The target is a GNAT family acetyltransferase from Halobacteriales: MHDSLSVRGAGGDDARAVQRVADAACHAVYDDILGPGVVDDIIVNWYDPDRLVADDIEPDARPFLVAAVDDAVVGFVEGVPDDDEADVAHLYRIYVHPDYWGDGVGRALLDRLEAVFRDRGFDRLRVSVFAENDVGVRFYESVGFGDRRTATDEQFDTERYEYEKSPG

The starting design is an 83-residue minibinder: ERIYRIRVDEDLTLYLTIEEAVRLYEALDRYEEERAEEGDDDDSEEARFVSRLKRAVLNFFGGFVLMNGGSGSSSYFRLRLRQ

In silico complex, binder last:
């Protein structure tokens, strides 16, 4: 655990650092599966700094938090309210720079996101993950997600698990 | 070796492994590079089809990464690339 770890709301000036974290994490995991060229295109299209600011960071309804060590951003988390159920929110994405895996950064990010949604009056936090994603499944269960339901994801035609927890 | 469904449009759905999707994407990318080097019209019916197909496969990769990289719900994946 790092003594200087802090978690805070993201600002527009964090967008490039968020892109850097996503770039490092995705290349570490997916280069051997998708190839570095495909990963580069994913980063360009999902982590463009101007789009992150406009679509994810600036909108108040989508809490976007960063974790920093010695003022360097090393992780981020984003949540989003459910479209239909007013007291339900979703963990949309969570990434930690590979150099900081296993250091409690992911849990710190999630704890803070839960506090934000709790303070906003949300009763439940949900996450979906492909059933075959053993790393994701283990992480979500380890941080207190339960009430697992199984569904078929119609977009990917594959099994996914939906988990819930109460924001603490 | 799992086979994934990739919806291109109402009339076209692909069923590919990850390796096959990567090979397809790379081939489409090379096609677009060759047309650009030759100065060909990007507005042809063929060029528009290739662009749609490439975007569908890229959207699938984006979704695949989000669901496997420890990120959350696929229900929030919305096709940001098809604006």
């Amino acid at each position: 655990m790092h003594d200087s770890l802090s978690v805070r709301g993201a600002g527009g000036d964090d967008a490039r650092a968020v892109q850097r974290v996503a770039d490092a994490a995705c290349h570490a995991v997916y280069d051997d599966i998708l190839g570095p060229g495909v990963v580069d295109d994913i980063i360009v299209n999902w982590y463009d700094p101007d789009r992150l600011v406009a679509d994810d960071i600036e909108p108040d309804a989508r809490p976007f938090l960063v974790a920093a060590v010695d003022d360097a951003v090393v992780g981020f988390v984003e949540g989003v309210p459910d479209d239909d159920e007013a007291d339900v929110a979703h963990l949309y994405r969570i990434y930690v720079h590979p150099d900081y895996w296993g250091d409690g950064v992911g849990r710190a990010l999630l704890d803070r996101l839960e506090a934000v949604f709790r303070d906003r009056g949300f009763d439940r936090l949900r996450v979906s993950v492909f059933a075959e994603n053993d790393v994701g499944v283990r992480f979500y269960e380890s941080v207190g997600f339960g009430d697992r339901r199984t569904a078929t994801d119609e977009q990917f035609d594959t099994e996914r698990y939906e988990y819930e927890k109460s924001p603490g | 070796e799992r086979i994934y469904r990739i919806r291109v449009d109402e009339d076209l759905t692909l069923y590919l492994t990850i390796e096959e999707a990567v090979r397809l994407y790379e081939a489409l990318d090379r096609y677009e590079e060759e047309r650009a080097e030759e100065g060909d019209d990007d507005d042809s019916e063929e060029a528009r089809f290739v662009s749609r197909l490439k975007r569908a496969v890229l959207n699938f990769f984006g979704g695949f990464v989000l669901m496997n990289g420890g990120s959350g719900s696929s229900s929030y994946f919305r096709l940001r690339l098809r604006q």

On one side of the site, the target's helices present Y30, L34, V38, I42 and W46, a largely hydrophobic surface covered by binder V22, Y25, L58, F61, F64 and V65. Binder Y25 also hydrogen-bonds to target D41. On the other side are strands and loops, where target F130 meets binder M67, target F156 meets binder F60 and F77, and target E132 forms a salt bridge with binder R2.

The structures and binding effects described here, however plausible, are computed rather than measured. Each round makes two replacements in the incumbent, the best design so far, and is judged against it.

## Round 1: F61→Y and Y76→A

With F61→Y and Y76→A, the design is predicted to bind far worse. Position 61, in helix 2, still lies against target L34, V38 and I42, and position 76, in helix 3, still touches target Y92. The contacts alone do not explain the loss. Burying a hydroxyl among aliphatic side chains may be costly, as may shrinking a ring to a methyl group.

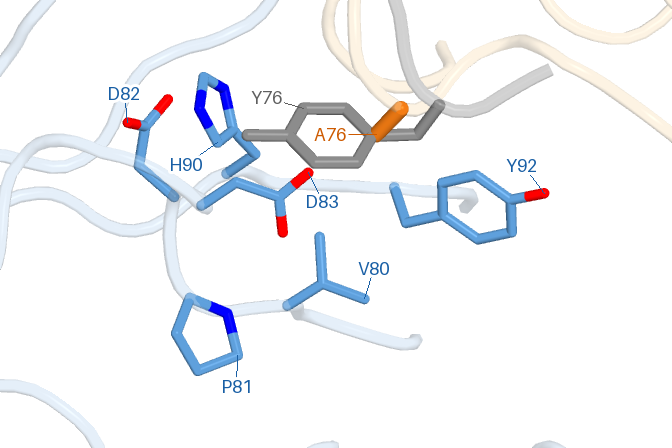
Y76→A near target H90 and Y92, with the old side chain in gray, the new one in orange and target residues in blue. Here and below, any dashes link polar atoms that lie close in one sampled model; a bond that most other predictions lack is treated as absent in the text.

## Round 2: G63→Y and L81→W

G63→Y and L81→W bring a predicted gain, and both enter the incumbent. In helix 2, glycine only grazes target F156, whereas tyrosine rests against target F130 and F156 and hydrogen-bonds to D153. The binder shifts, bringing its Y4 against target T158 and pairing its R5 backbone with that of target F156. Position 81, in helix 3, has no consistent contact before or after, so filling the space at 63 is the likelier cause, though this is not isolated.

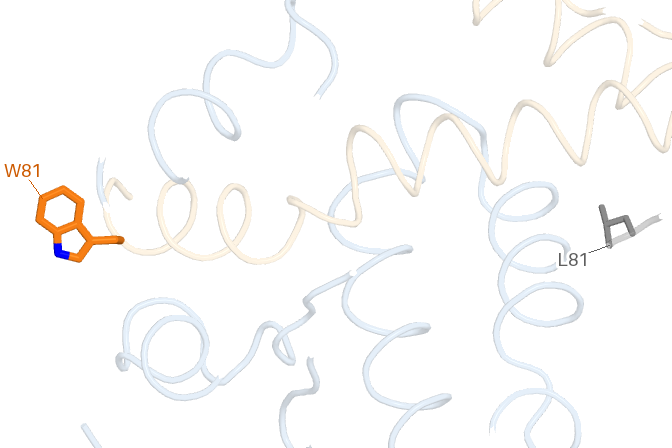
L81→W, with the old binder laid onto the new pose and no target residue close enough to draw.

## Round 3: N68→E and S71→T

Predicted affinity decreases with the loop replacements N68→E and S71→T. Binder N68 touches target Y30 and hydrogen-bonds to N133. Glutamate stays against Y30, reaches target F130 and bonds to N133 through its backbone. Threonine gives the previously unengaged position 71 a hydrogen bond to the target Y92 backbone and contact with R93. However, the binder moves and its Y4 loses a hydrogen bond to target E132, so the new contacts may come at the expense of better ones.

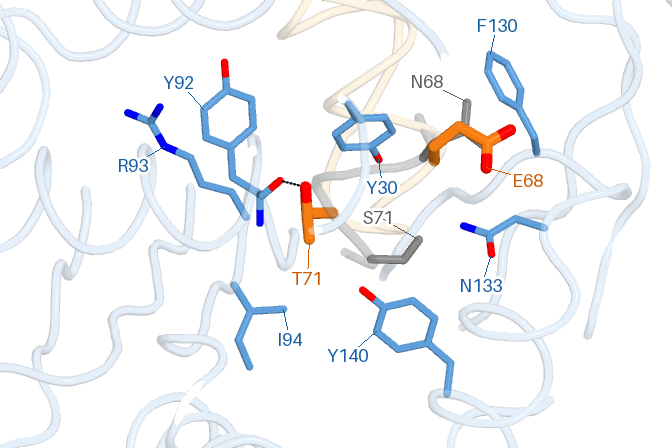
N68→E and S71→T among target Y30, Y92, R93, F130 and N133, with the old binder laid onto the new pose.

## Round 4: F60→N and F77→A

Together, F60→N and F77→A are predicted to be very harmful. In the incumbent, F60 in helix 2 lies against target F156, while F77 in helix 3 has no lasting target contact. The variant cannot be placed reliably, so its contacts are unknown. Removing both rings could cost a hydrophobic contact, weaken the binder's own fold, or both.

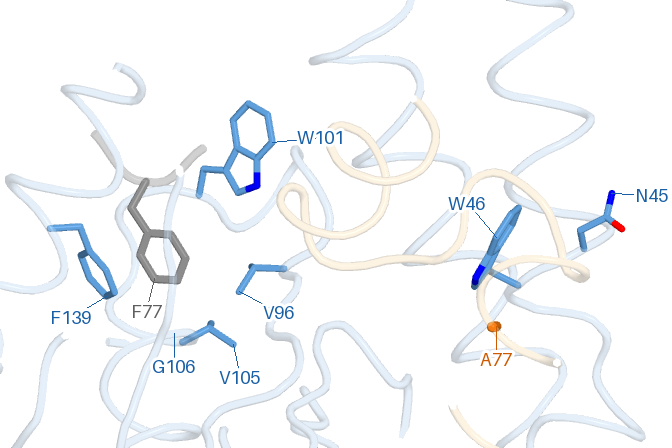
F77→A, with the variant laid onto the earlier design's pose and target residues including N45, W46 and W101.

## Round 5: F60→M and V65→Y

F60→M and V65→Y, both in helix 2, give a large predicted loss. Methionine keeps the contact with target F156. Tyrosine keeps valine's contact with target Y30, adds a backbone hydrogen bond to it and extends to I33 and L34. Meanwhile the binder shifts, breaking the hydrogen bonds from its Y4 to target E132 and from its R5 backbone to target F156. The bulkier tyrosine may push it out of place, or methionine may substitute poorly for a ring.

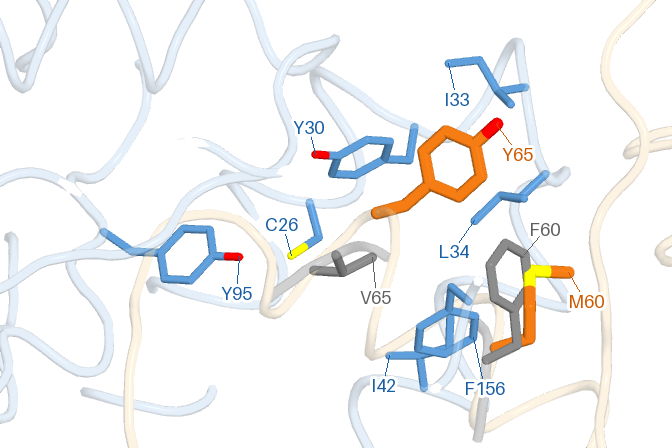
F60→M and V65→Y with target Y30, I33, L34 and F156.

## Round 6: Y25→A and F60→M

Predicted affinity decreases sharply with Y25→A and F60→M. From helix 1, binder Y25 covers target V38 and D41 and hydrogen-bonds to the aspartate. Alanine does neither, and the pose changes. Binder M60 again touches target F156. Losing the tyrosine is a plausible cause, but both designs carrying M60 fare badly, so methionine may share the blame.

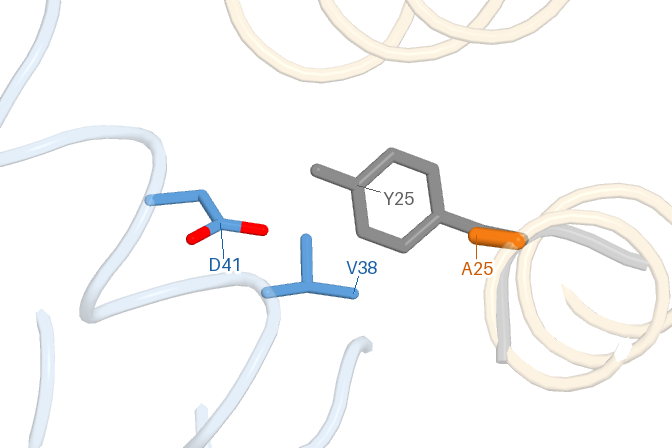
Y25→A beside target V38 and D41.

## Round 7: Y63→A and N68→H

The design with Y63→A and N68→H is predicted to bind better and becomes the incumbent, retaining W81. Alanine gives up the hydrogen bond to target D153 but still touches F130 and F156, suggesting that a methyl group is enough here. Histidine trades asparagine's contacts with target Y30 and N133 for backbone hydrogen bonds to S128, on a target strand. Because these use the binder's main chain, histidine may help by changing how the loop sits. The credit belongs to the pair.

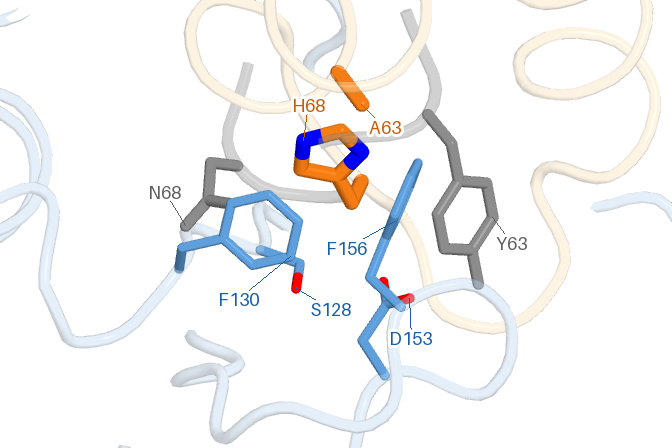
Y63→A and N68→H with target S128, F130, D153 and F156, the old binder laid onto the new pose.

## Round 8: S71→T and S74→A

S71→T and S74→A are predicted to be harmful. The incumbent's S71 hydrogen-bonds to target D82, whereas threonine only brushes D82 and H90. In helix 3, the previously free position 74 gains just a glancing contact with target S128 and F130. The binder shifts, and its L66 leaves target R93. Threonine retains a hydroxyl, but its branching may suit this loop poorly, which would also fit round 3.

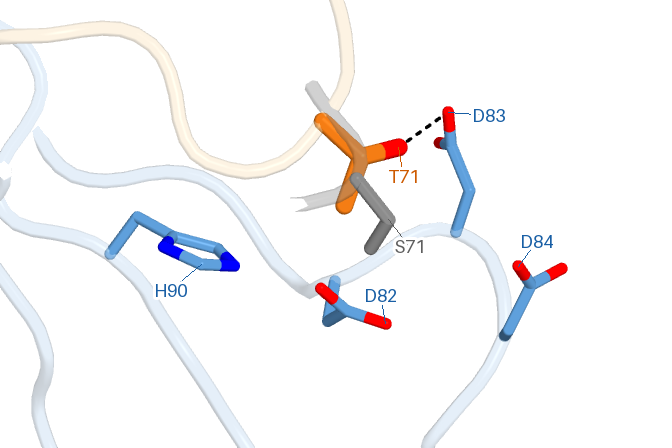
S71→T near target D82, D83, D84 and H90.

## Round 9: V22→I and S75→K

V22→I with S75→K produces a large predicted loss. In helix 1, isoleucine meets target L34 just as valine does, and position 75 in helix 3 has no stable target contact in either form. The binder moves, and its F64 loses a backbone hydrogen bond to target N133. The local contacts do not reveal which replacement is responsible.

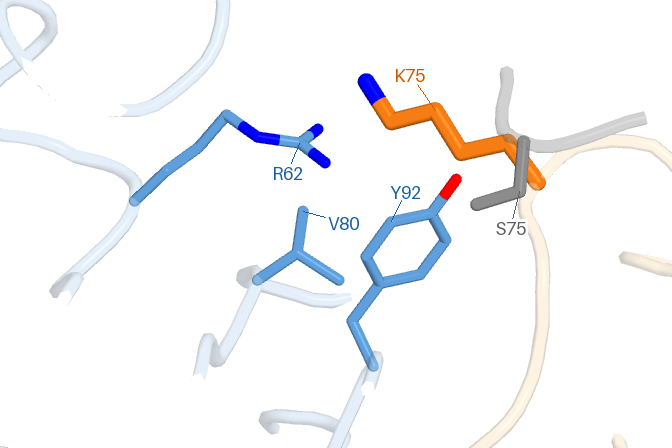
S75→K with target R62, V80 and Y92.

## Round 10: L66→E and S74→A

With L66→E and S74→A, the design is predicted to bind much worse. The binder's loop residue L66 rests on target W46 and R93. Glutamate leaves W46, touches target Y95, hydrogen-bonds to Y47 and forms a salt bridge with R93, while position 74 stays unengaged. The pose shifts, and binder V65 loses its backbone bond to target Y95. The new polar interactions may not repay the cost of taking a carboxylate out of water and giving up leucine's packing.

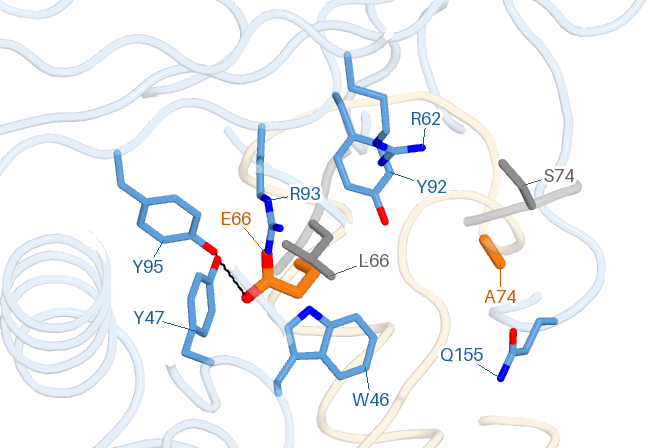
L66→E and S74→A with target residues including W46, Y47, R93 and Y95.

## Round 11: E1→S and F61→L

E1→S and F61→L decrease predicted affinity greatly. Phenylalanine spans target L34, V38 and I42, but leucine reaches only V38, and the binder settles differently. At the N-terminus, serine loses just a faint contact with target E132. Poorer coverage of the hydrophobic patch is the likelier explanation. Taken with round 1, this suggests that position 61 needs both a ring's breadth and a nonpolar tip.

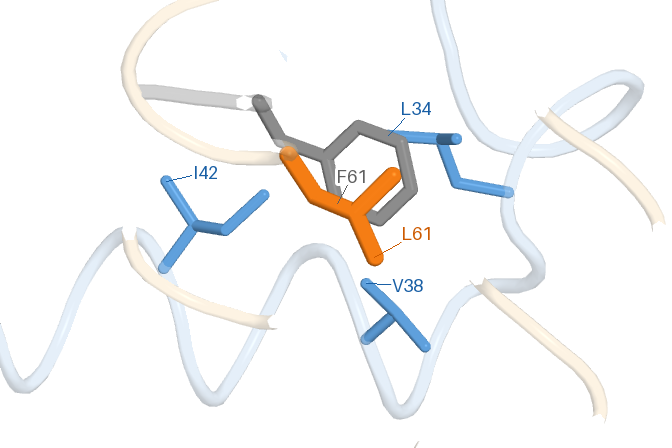
F61→L beside target L34, V38 and I42.

## Round 12: R5→K and A63→V

R5→K and A63→V give a predicted loss. From the binder's first strand, R5 hydrogen-bonds to the backbone of target E154 and Q155 and pairs its main chain with that of F156. Lysine stays against target F156 and D157 but loses these bonds, suggesting that charge alone cannot replace arginine's guanidinium group. Valine at 63 keeps target F156 and loses F130. Size alone is an unlikely problem there, since tyrosine is accommodated in round 2.

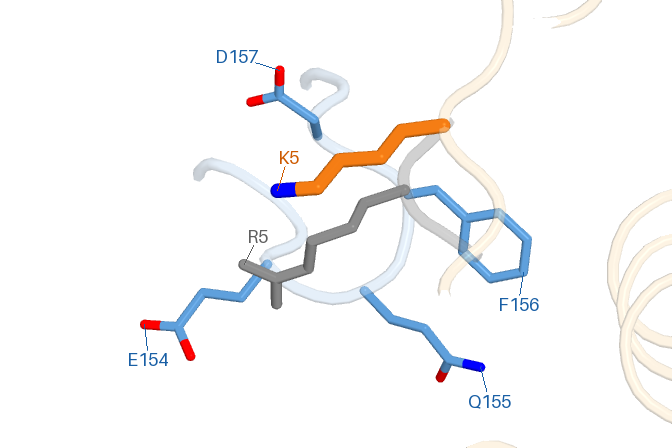
R5→K alongside target E154, Q155, F156 and D157.

## Round 13: V22→S and L58→Q

The pair V22→S and L58→Q is predicted to be very harmful. Serine loses valine's contact with target L34. In helix 2, leucine lies against target D41 and W46, whereas glutamine, in a shifted pose, touches target F156 and hydrogen-bonds to the Q155 backbone. Both replacements withdraw nonpolar surface from the target's helices, which probably outweighs the new bond.

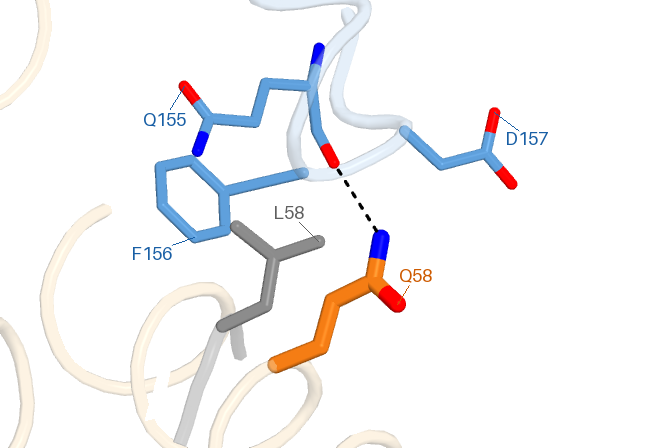
L58→Q near target Q155, F156 and D157, with the old binder laid onto the new pose.

## Round 14: D29→Y and W81→T

D29→Y and W81→T are predicted to be harmless but bring no clear gain, so the incumbent stays. In helix 1, tyrosine removes a negative charge near target D41 while making little contact itself. Threonine loses tryptophan's marginal contact with target R51. Both positions appear peripheral, although opposing effects could be cancelling.

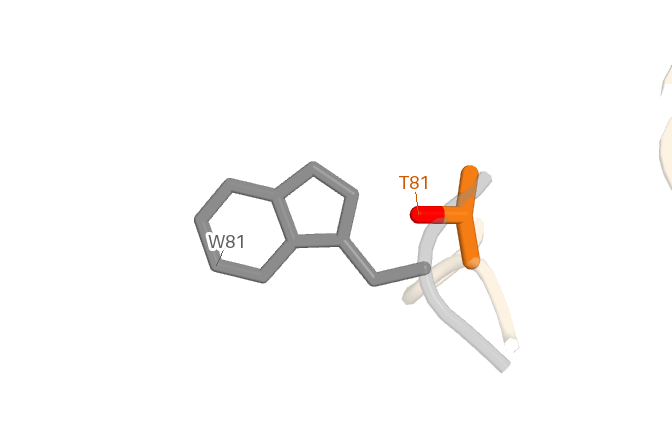
W81→T, with no target residue near enough to be shown.

## Round 15: E1→M and R5→L

With E1→M and R5→L, the design is predicted to bind far worse. Methionine loses glutamate's slight contact with target E132. Leucine preserves the packing against target F156 and D157 and the main-chain pairing with F156, but it cannot donate arginine's hydrogen bonds to the E154 and Q155 backbone. The binder shifts, and its F64 leaves target N133. As in round 12, the missing side-chain bonds are a plausible cause.

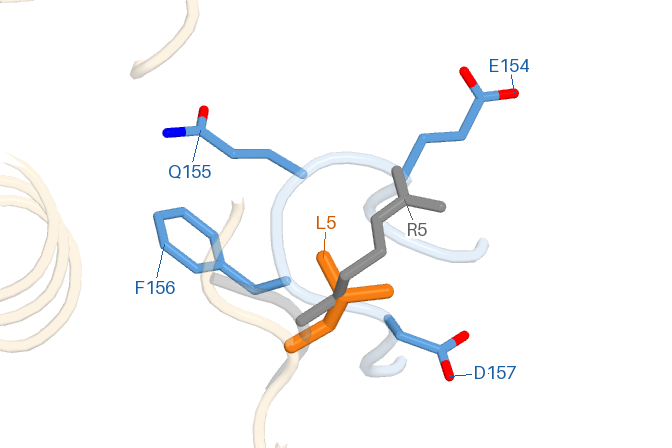
R5→L alongside target E154, Q155, F156 and D157.

## What the target favors

The best design overall comes from round 7. It differs from the start by G63→A, N68→H and L81→W, has a confidently modelled interface and is predicted to bind far better.

Its sequence is: ERIYRIRVDEDLTLYLTIEEAVRLYEALDRYEEERAEEGDDDDSEEARFVSRLKRAVLNFFGAFVLMHGGSGSSSYFRLRWRQ

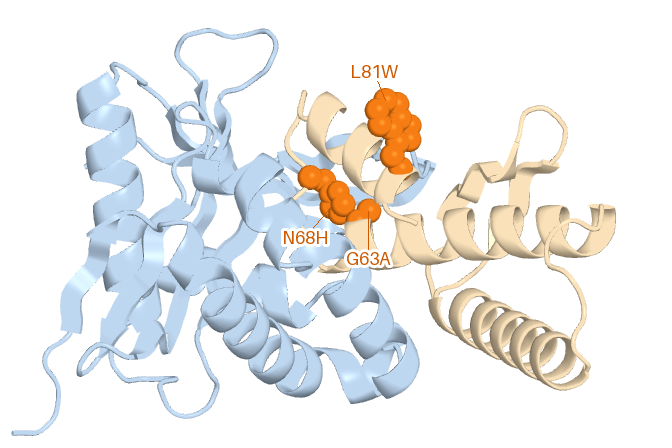
The whole final complex, with the target in pale blue, the binder in pale orange and the side chains that differ from the start as orange spheres.

Because the replacements come in pairs, preferences at single positions remain inferences. Against the target's helices, the predictions favor well-fitted hydrophobic side chains: phenylalanine at binder position 61, valine at 22 and 65, and leucine at 58 and 66. Binder Y25 adds a ring that can also hydrogen-bond to target D41.

Around target F130 and F156, they favor phenylalanine at binder position 60 and a side chain at 63, where alanine suffices. The favored polar contacts run from binder R5 to the backbone of target E154 through F156, from the binder H68 backbone to target S128, and from binder S71 to target D82. Binder positions 29 and 81 appear more tolerant.

The predictions argue against shrinking the interface rings at binder positions 25, 60 and 61, putting polar groups at the hydrophobic positions, and assuming that a similar side chain, such as lysine for arginine, is a safe substitute. They also disfavor a new hydrogen bond or salt bridge that comes at the cost of the packing already in place.